# Engineering a nanobody against a CHRD domain-containing protein

The starting design is a nanobody that rests its CDR1 and CDR3 loops on a CHRD domain-containing protein from Alphaproteobacteria.

Target: MNALSKAGLIGALASGAMLAGCATVEEAVVQKTAETYHATLTGAQETHGGDPDGYATAQLSVADRIDQVCYDINDIRNIGPITAIHIHRGAPGVDGPPVWTLKQANEGGWKDCTDKAEWMQDAFENHFRGFYVNIHTTEYPNGAIRGQFGD

Starting nanobody: EVQLVESGGGLVRAGGSLRLSCAASLRYYSFENLIMGWFRQDPGKEREFVAAISGDGSSTSYPDSVKGRFTISKDNARNAVYLQMNNLKPEDTAVYYCAVLSDGYYDPDYYHYWGQGTQVTVSS

Structure prediction before any mutation:
């Protein structure tokens, strides 16, 4: 009973011989994997001028080829009250439409997940080049800080 | 990829009403995340922002020239956005464009997709 606690992909030996089994179930099955992409947000990256002292980091975790995508925006420093955080399509220096409006968690952090991420299929194949995240504040309504996702 | 097709324009007398529609065909976007807007342009004039609506439809924005007369709305299930125009004036005569916006509603650099437009003509 190797339960496949997660779908796994190594279905080699159901029990080779006399080894005690546990190899983990694997779940031997195809395993889901996750890849993580990072961005460092600064005011200088905003195309129309941003908050010169602002800073944040962002992480985008993509599992199983876009079955689940999660974000985590952290280390937010030196910006005013946040009014919105978006992930957009756009190359460095180029603005594009938002693809995800992020939500603040109940404890005040900025992290969540979605399983409706068809909009990212081409991005996953290109390692999320061409996507950025930005943070809007009351002082910088067009964007205070921005960062491009990358490896 | 986004394709936008406007409809509903036409000739109307001053004081009348029209409702514009914009249908979207999408690849790589979910309509519920898109900020949508309407813009208009007369020959020889700069393009003017008319209305914008947030992705979930909960927030709208209008310039003073149309506030109280025009209403933008959005049906995410049908991938459509609408502009109800009431109490029309001759100065509302223009080609009206539906557009997908990024974040600076008033700056043309934030218009990323738009259709070919629909003509609205308001006669005296």

Numbering is sequential along each chain, and residues belong to the nanobody unless marked as the target's. Both loops gather around the target segment from Asp95 to Val99. On one side, CDR1 reaches target Arg89 and Asp122; on the other, CDR3 hydrogen-bonds to target His48, His88 and His136. All structures are predicted, and each outcome reflects a computed score for the interface, not a measurement. Each mutant is made from the best design so far, called the parent.

## 1. N33M, D103S

Asn33 lies against target Val99 and hydrogen-bonds to its backbone, while Asp103 bonds to target His88 and His136. With methionine and serine in their places, predicted affinity is far lower, and no reliable pose emerges. Methionine has no amide and serine no carboxylate, so both loops probably lose polar anchors.

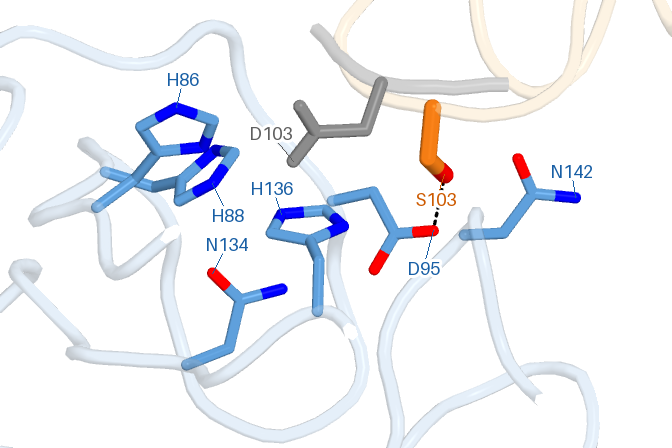
D103S near target His88, Asn134 and His136, with the old side chain gray, the new one orange and target residues blue. Only one of the repeated predictions is pictured each time, with dashes for its possible hydrogen bonds; only those that persist from model to model count as bonds in the text.

## 2. Y28T, N33L, H112N

Tyr28 touches target Asp122 and makes a backbone hydrogen bond to target Arg89. Asn33 holds target Val99, and His112 lies along target Asp95 to Pro97. The mutant is far inferior by the score and cannot be placed with confidence. Losing two aromatic rings may remove too much packing surface.

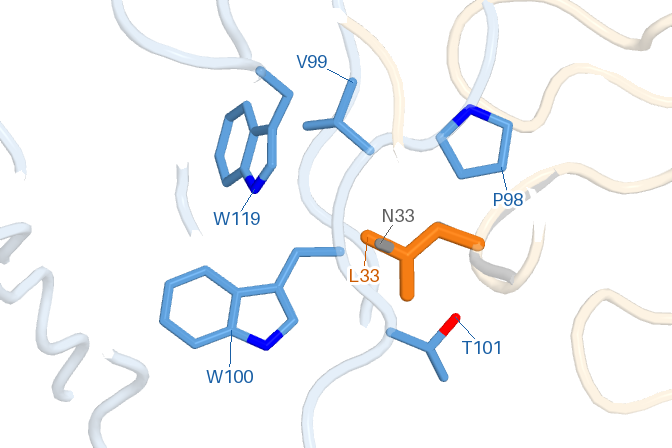
N33L, overlaid on the parent's pose, beside target Val99, Trp100 and Trp119.

## 3. Y29D, D103G, D109N

Tyr29 covers target Arg89, Pro97 and Val99, Asp103 bonds to target His88 and His136, and Asp109 grazes target His48. Predicted affinity is much lower, and the pose is uncertain. A charged aspartate is probably a poor neighbor for proline and valine, and glycine offers the histidines no side chain.

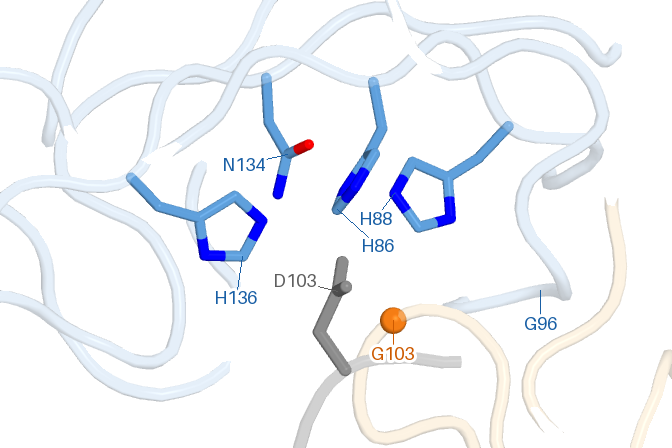
D103G, overlaid on the parent's pose, near target His86, His88 and His136.

## 4. S102T, G104S, Y106I

Ser102 sits against target Gly96, Gly104 brushes target Asn142, and Tyr106 has no lasting contact. By the score this mutant is greatly inferior, with no dependable pose. Adding branched side chains while removing a flexible glycine could distort CDR3 around Asp103.

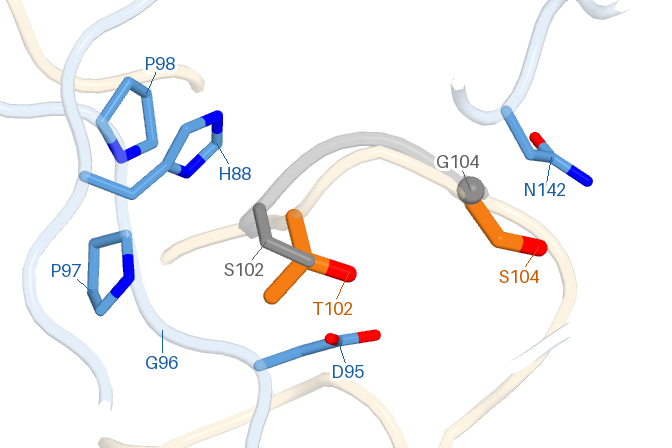
S102T and G104S, overlaid on the parent's pose, near target Gly96 and Asn142.

## 5. Y29F, N33S, D109H

Tyr29 and Asn33 both meet target Val99, the tyrosine also reaching target Arg89, while Asp109 only skims target His48. The changes give far lower predicted affinity and no trustworthy placement. The missing tyrosine hydroxyl or the shorter reach of serine may matter, but their effects cannot be separated.

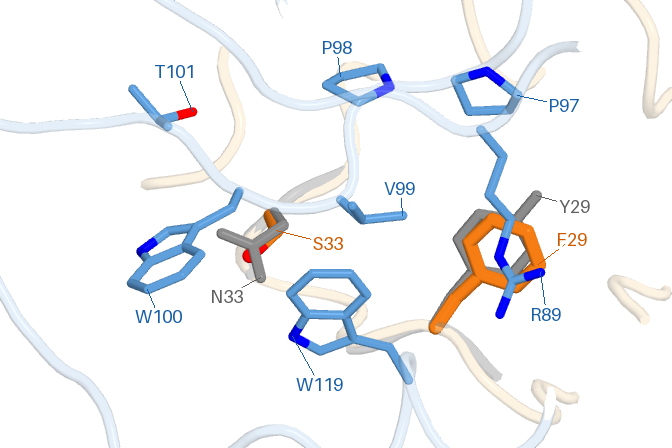
Y29F and N33S, overlaid on the parent's pose, beside target Arg89, Pro97 and Val99.

## 6. N33V, Y106H, Y110S

Asn33 bonds to the backbone of target Val99, Tyr106 has no regular partner, and Tyr110 leans on and hydrogen-bonds to target His48. The mutant is superior by the score and becomes the parent.

Val33 still touches target Val99, without the hydrogen bond. His106 stays clear, Ser110 only grazes target His48 and Asp95, and His112 loses its packing along target Asp95 to Pro97. A nonpolar pairing of valines may help, but the contacts, mostly losses, do not explain the gain.

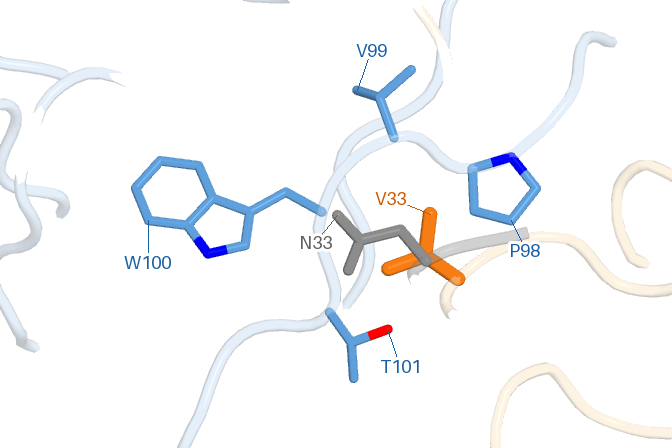
N33V beside target Pro98, Val99, Trp100 and Thr101.

## 7. Y28V, H106D, Y113L

Tyr28 rests on target Asp122 and Tyr113 on target Pro97, while His106 has no stable contact. Predicted affinity falls far below the parent's, and the pose is unresolved. Aromatic rings offer broad faces, well suited to proline in particular, that smaller aliphatic groups may fail to replace.

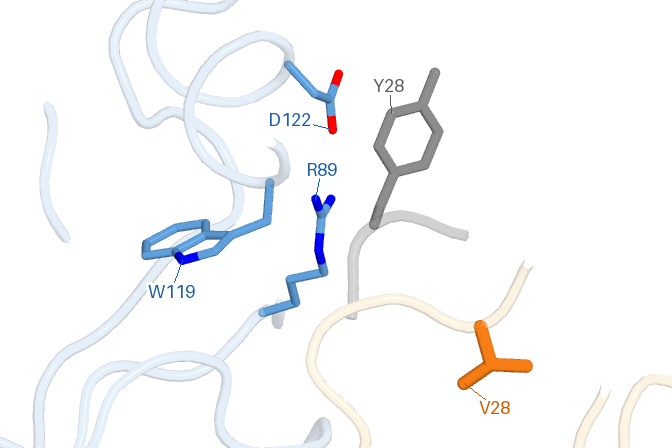
Y28V, overlaid on the parent's pose, near target Arg89, Trp119 and Asp122.

## 8. G104D, Y111V, H112S

Gly104 lightly touches target Asn142, Tyr111 has no consistent contact, and His112 now just brushes target Val94 and Asp95. Predicted affinity is higher, and all three changes are carried forward.

Ser112 settles against target Pro97, whereas Asp104 and Val111 engage no more than their predecessors. The small serine may let CDR3 fit the target loop more closely, although its effect is not isolated.

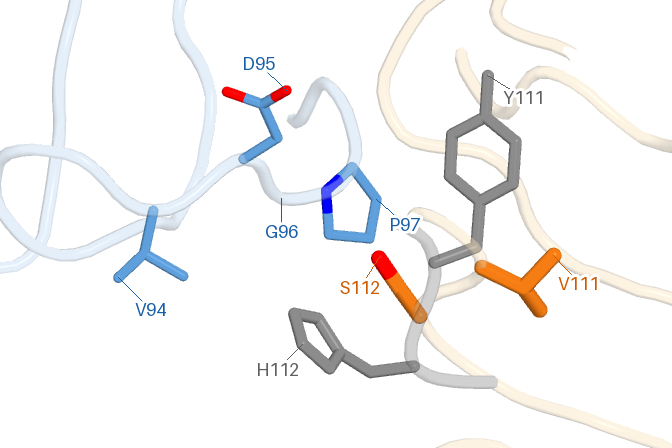
H112S and Y111V near target Val94, Asp95, Gly96 and Pro97.

## 9. Y28S, Y105F

In this parent, Tyr28 lies against target Gln121 and Asp122, and Tyr105 against target His48. The mutant proves far inferior by the score and has no credible pose. Removing the ring at position 28 is the larger chemical change and a plausible cause, though the Tyr105 hydroxyl could also contribute.

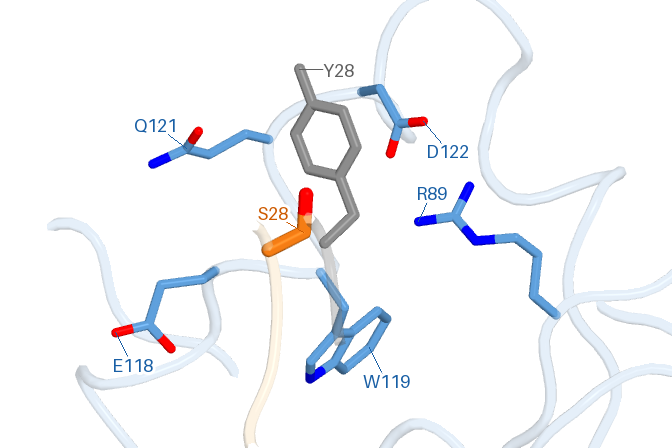
Y28S, overlaid on the parent's pose, near target Arg89, Gln121 and Asp122.

## 10. V33Y, S112Y

Val33 touches target Val99, and Ser112 touches target Pro97. With tyrosine at both positions, predicted affinity is much lower.

Tyr33 spreads over target Val99, Trp100 and Thr101, while Tyr112 covers target Asp95 to Pro97 and bonds to the backbone of target Gly96. However, the nanobody shifts: Ile35 leaves target Pro98, and Ser102 leaves target Asp95 and Gly96. The added bulk appears to win local contacts at the expense of the overall fit.

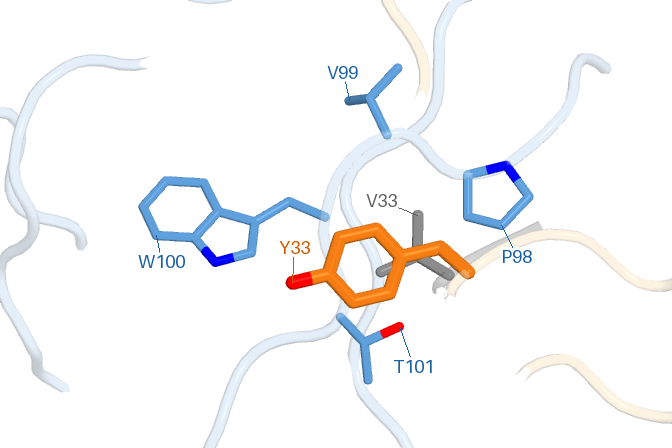
V33Y beside target Pro98, Val99, Trp100 and Thr101.

## 11. V33N, L34F, D104N

Val33 meets target Val99, Leu34 skims target Pro97 and Pro98, and Asp104 grazes target Asn142. This mutant is inferior by the score.

Asn33 regains its bond to the backbone of target Val99, and Asn104 bonds to that of target Pro141. Phe34 now contacts target Pro97 while Val100 loses it, suggesting that the ring displaces useful packing for which the new bonds do not compensate.

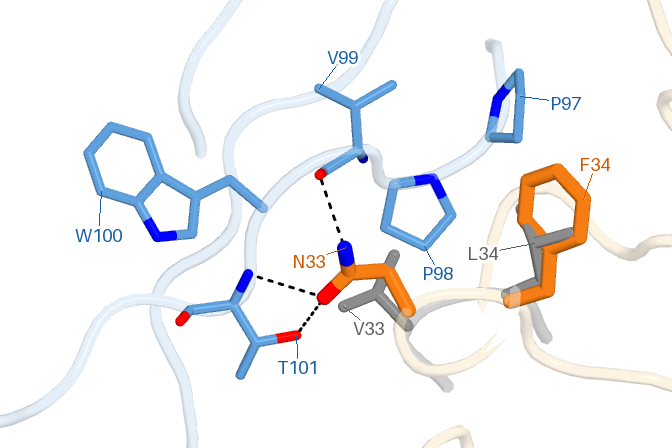
V33N and L34F beside target Pro97, Pro98 and Val99.

## 12. V100W, Y105K

Val100 abuts target Pro97, and Tyr105 leans on target His48. Predicted affinity is far lower, with no convincing pose. Tryptophan may be too large for the space beside the proline, and lysine lacks a flat face for the histidine.

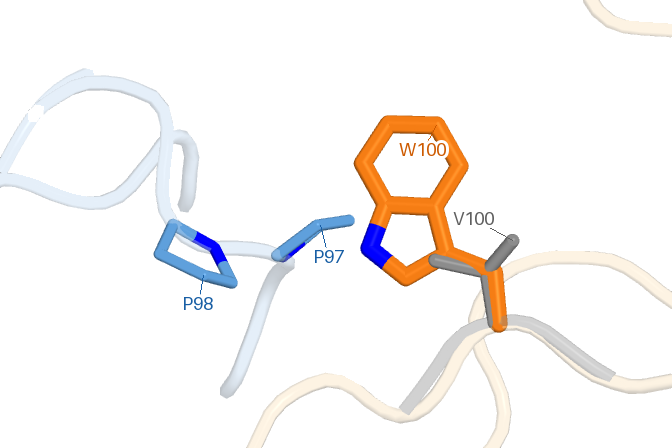
V100W, overlaid on the parent's pose, beside target Pro97 and Pro98.

## 13. Y28T, V33L

Tyr28 contacts target Gln121 and Asp122, and Val33 contacts target Val99. The score marks the mutant as far inferior, and its placement is unreliable. Mutants 2, 7 and 9 also lack Tyr28 and fare similarly, which implicates the lost ring without clearing leucine.

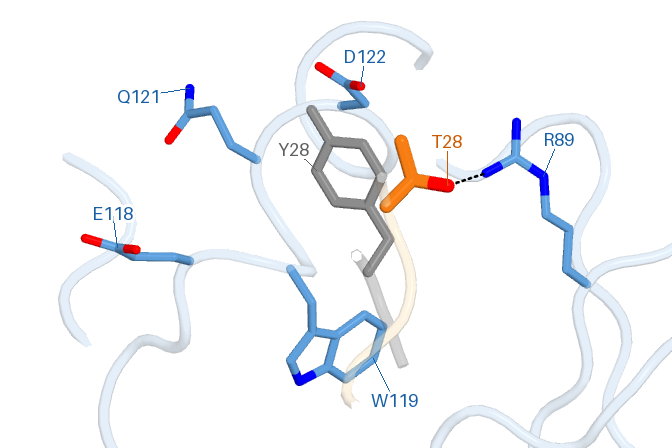
Y28T near target Arg89, Trp119, Gln121 and Asp122.

## 14. I35R, Y105H, S112I

Ile35 sits on target Pro98, Tyr105 on target His48, and Ser112 on target Pro97. The mutant has much lower predicted affinity and no well-defined pose. Arginine brings charge to a nonpolar contact and isoleucine adds bulk, so either could spoil the fit around the prolines.

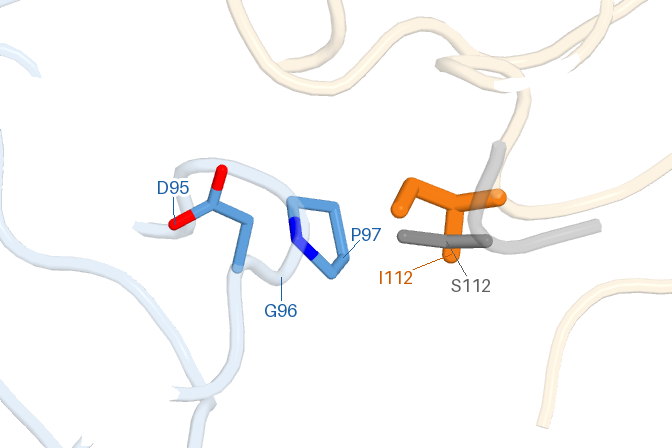
S112I beside target Asp95, Gly96 and Pro97.

## 15. V33Y, D104N

Val33 rests on target Val99, and Asp104 makes glancing contact with target Asn142. Predicted affinity is higher, making this mutant the new parent.

Tyr33 spans target Val99, Trp100, Thr101 and Trp119, and Asn104 touches and hydrogen-bonds to target His48. Ser30 also reaches target Trp119, although Tyr113 leaves target Pro97. Both changes plausibly help. Their presence here suggests that S112Y hurts mutant 10, and that V33N or L34F hurts mutant 11.

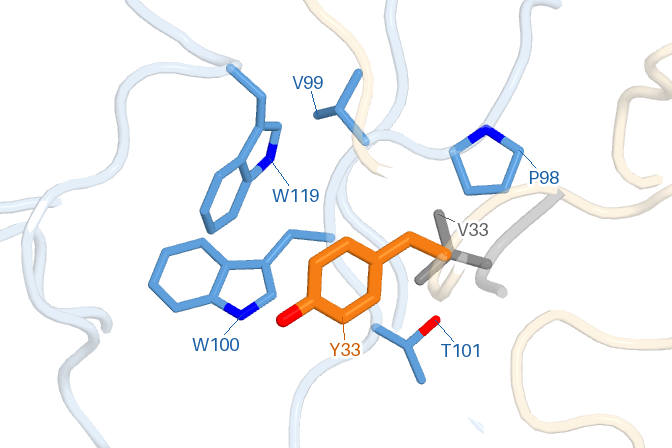
V33Y beside target Val99, Trp100, Thr101 and Trp119.

## 16. S30A, Y33S, S112G

Ser30 and Tyr33 share target Trp119, Tyr33 also covers target Val99 to Thr101, and Ser112 meets target Pro97. Trimming all three leaves a mutant far inferior by the score.

Ala30 loses steady contact, Ser33 keeps only target Val99, and Gly112 scarcely reaches target Pro97. The pose moves, and the hydrogen bonds from Tyr29 to target Arg89 and from Asp103 to target His136 disappear. The lost packing probably helps hold those bonds in register.

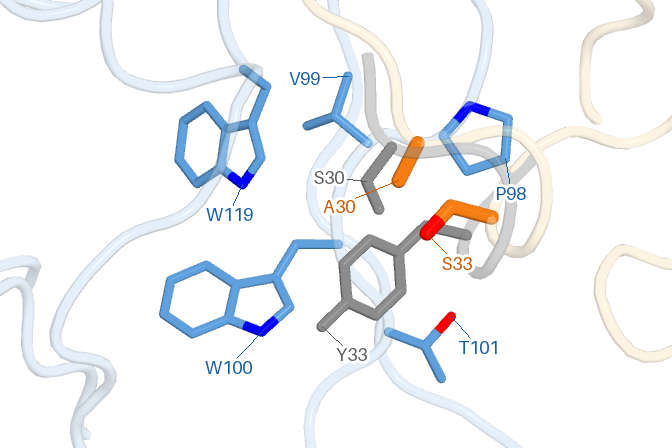
Y33S and S30A near target Val99, Trp100, Thr101 and Trp119.

## What this target wants from a binder

The best design is mutant 15, which differs from the start by N33Y, G104N, Y106H, Y110S, Y111V and H112S. Its predicted affinity is far higher than the starting nanobody's, and its interface is modelled with confidence.

Final nanobody: EVQLVESGGGLVRAGGSLRLSCAASLRYYSFEYLIMGWFRQDPGKEREFVAAISGDGSSTSYPDSVKGRFTISKDNARNAVYLQMNNLKPEDTAVYYCAVLSDNYHDPDSVSYWGQGTQVTVSS

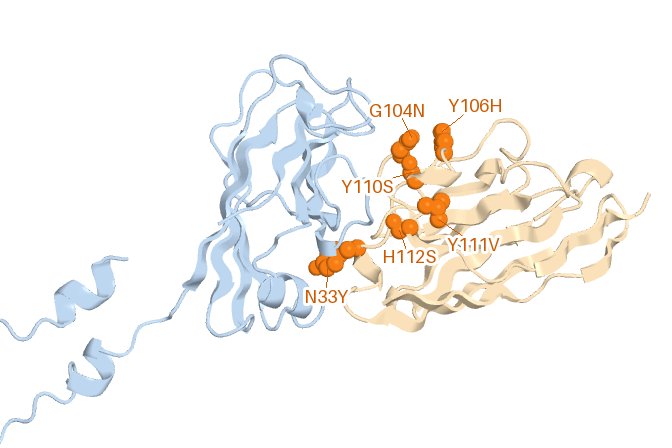
The final complex, with the target pale blue, the nanobody pale orange and side chains that differ from the start as orange spheres.

The predictions favor an aromatic CDR1: Tyr28 against target Asp122, Tyr29 bonding to target Arg89 and covering target Pro97 and Val99, and Tyr33 across the target strand from Val99 to Thr101, joining Ser30 at target Trp119. Around target Asp95 to Pro98 they favor modest side chains, nonpolar at Ile35 and Val100 and small at Ser102 and Ser112. The target's histidines suit polar partners, with Asp103 bonding to target His88, His136 and nearby Asn134, and Asn104 to target His48.

Because every mutant combines changes, these preferences are inferences. The predictions argue against removing the CDR1 tyrosines or the Asp103 carboxylate, putting charge at positions 29 or 35, and crowding target Pro97 with bulky side chains at 34, 100 or 112.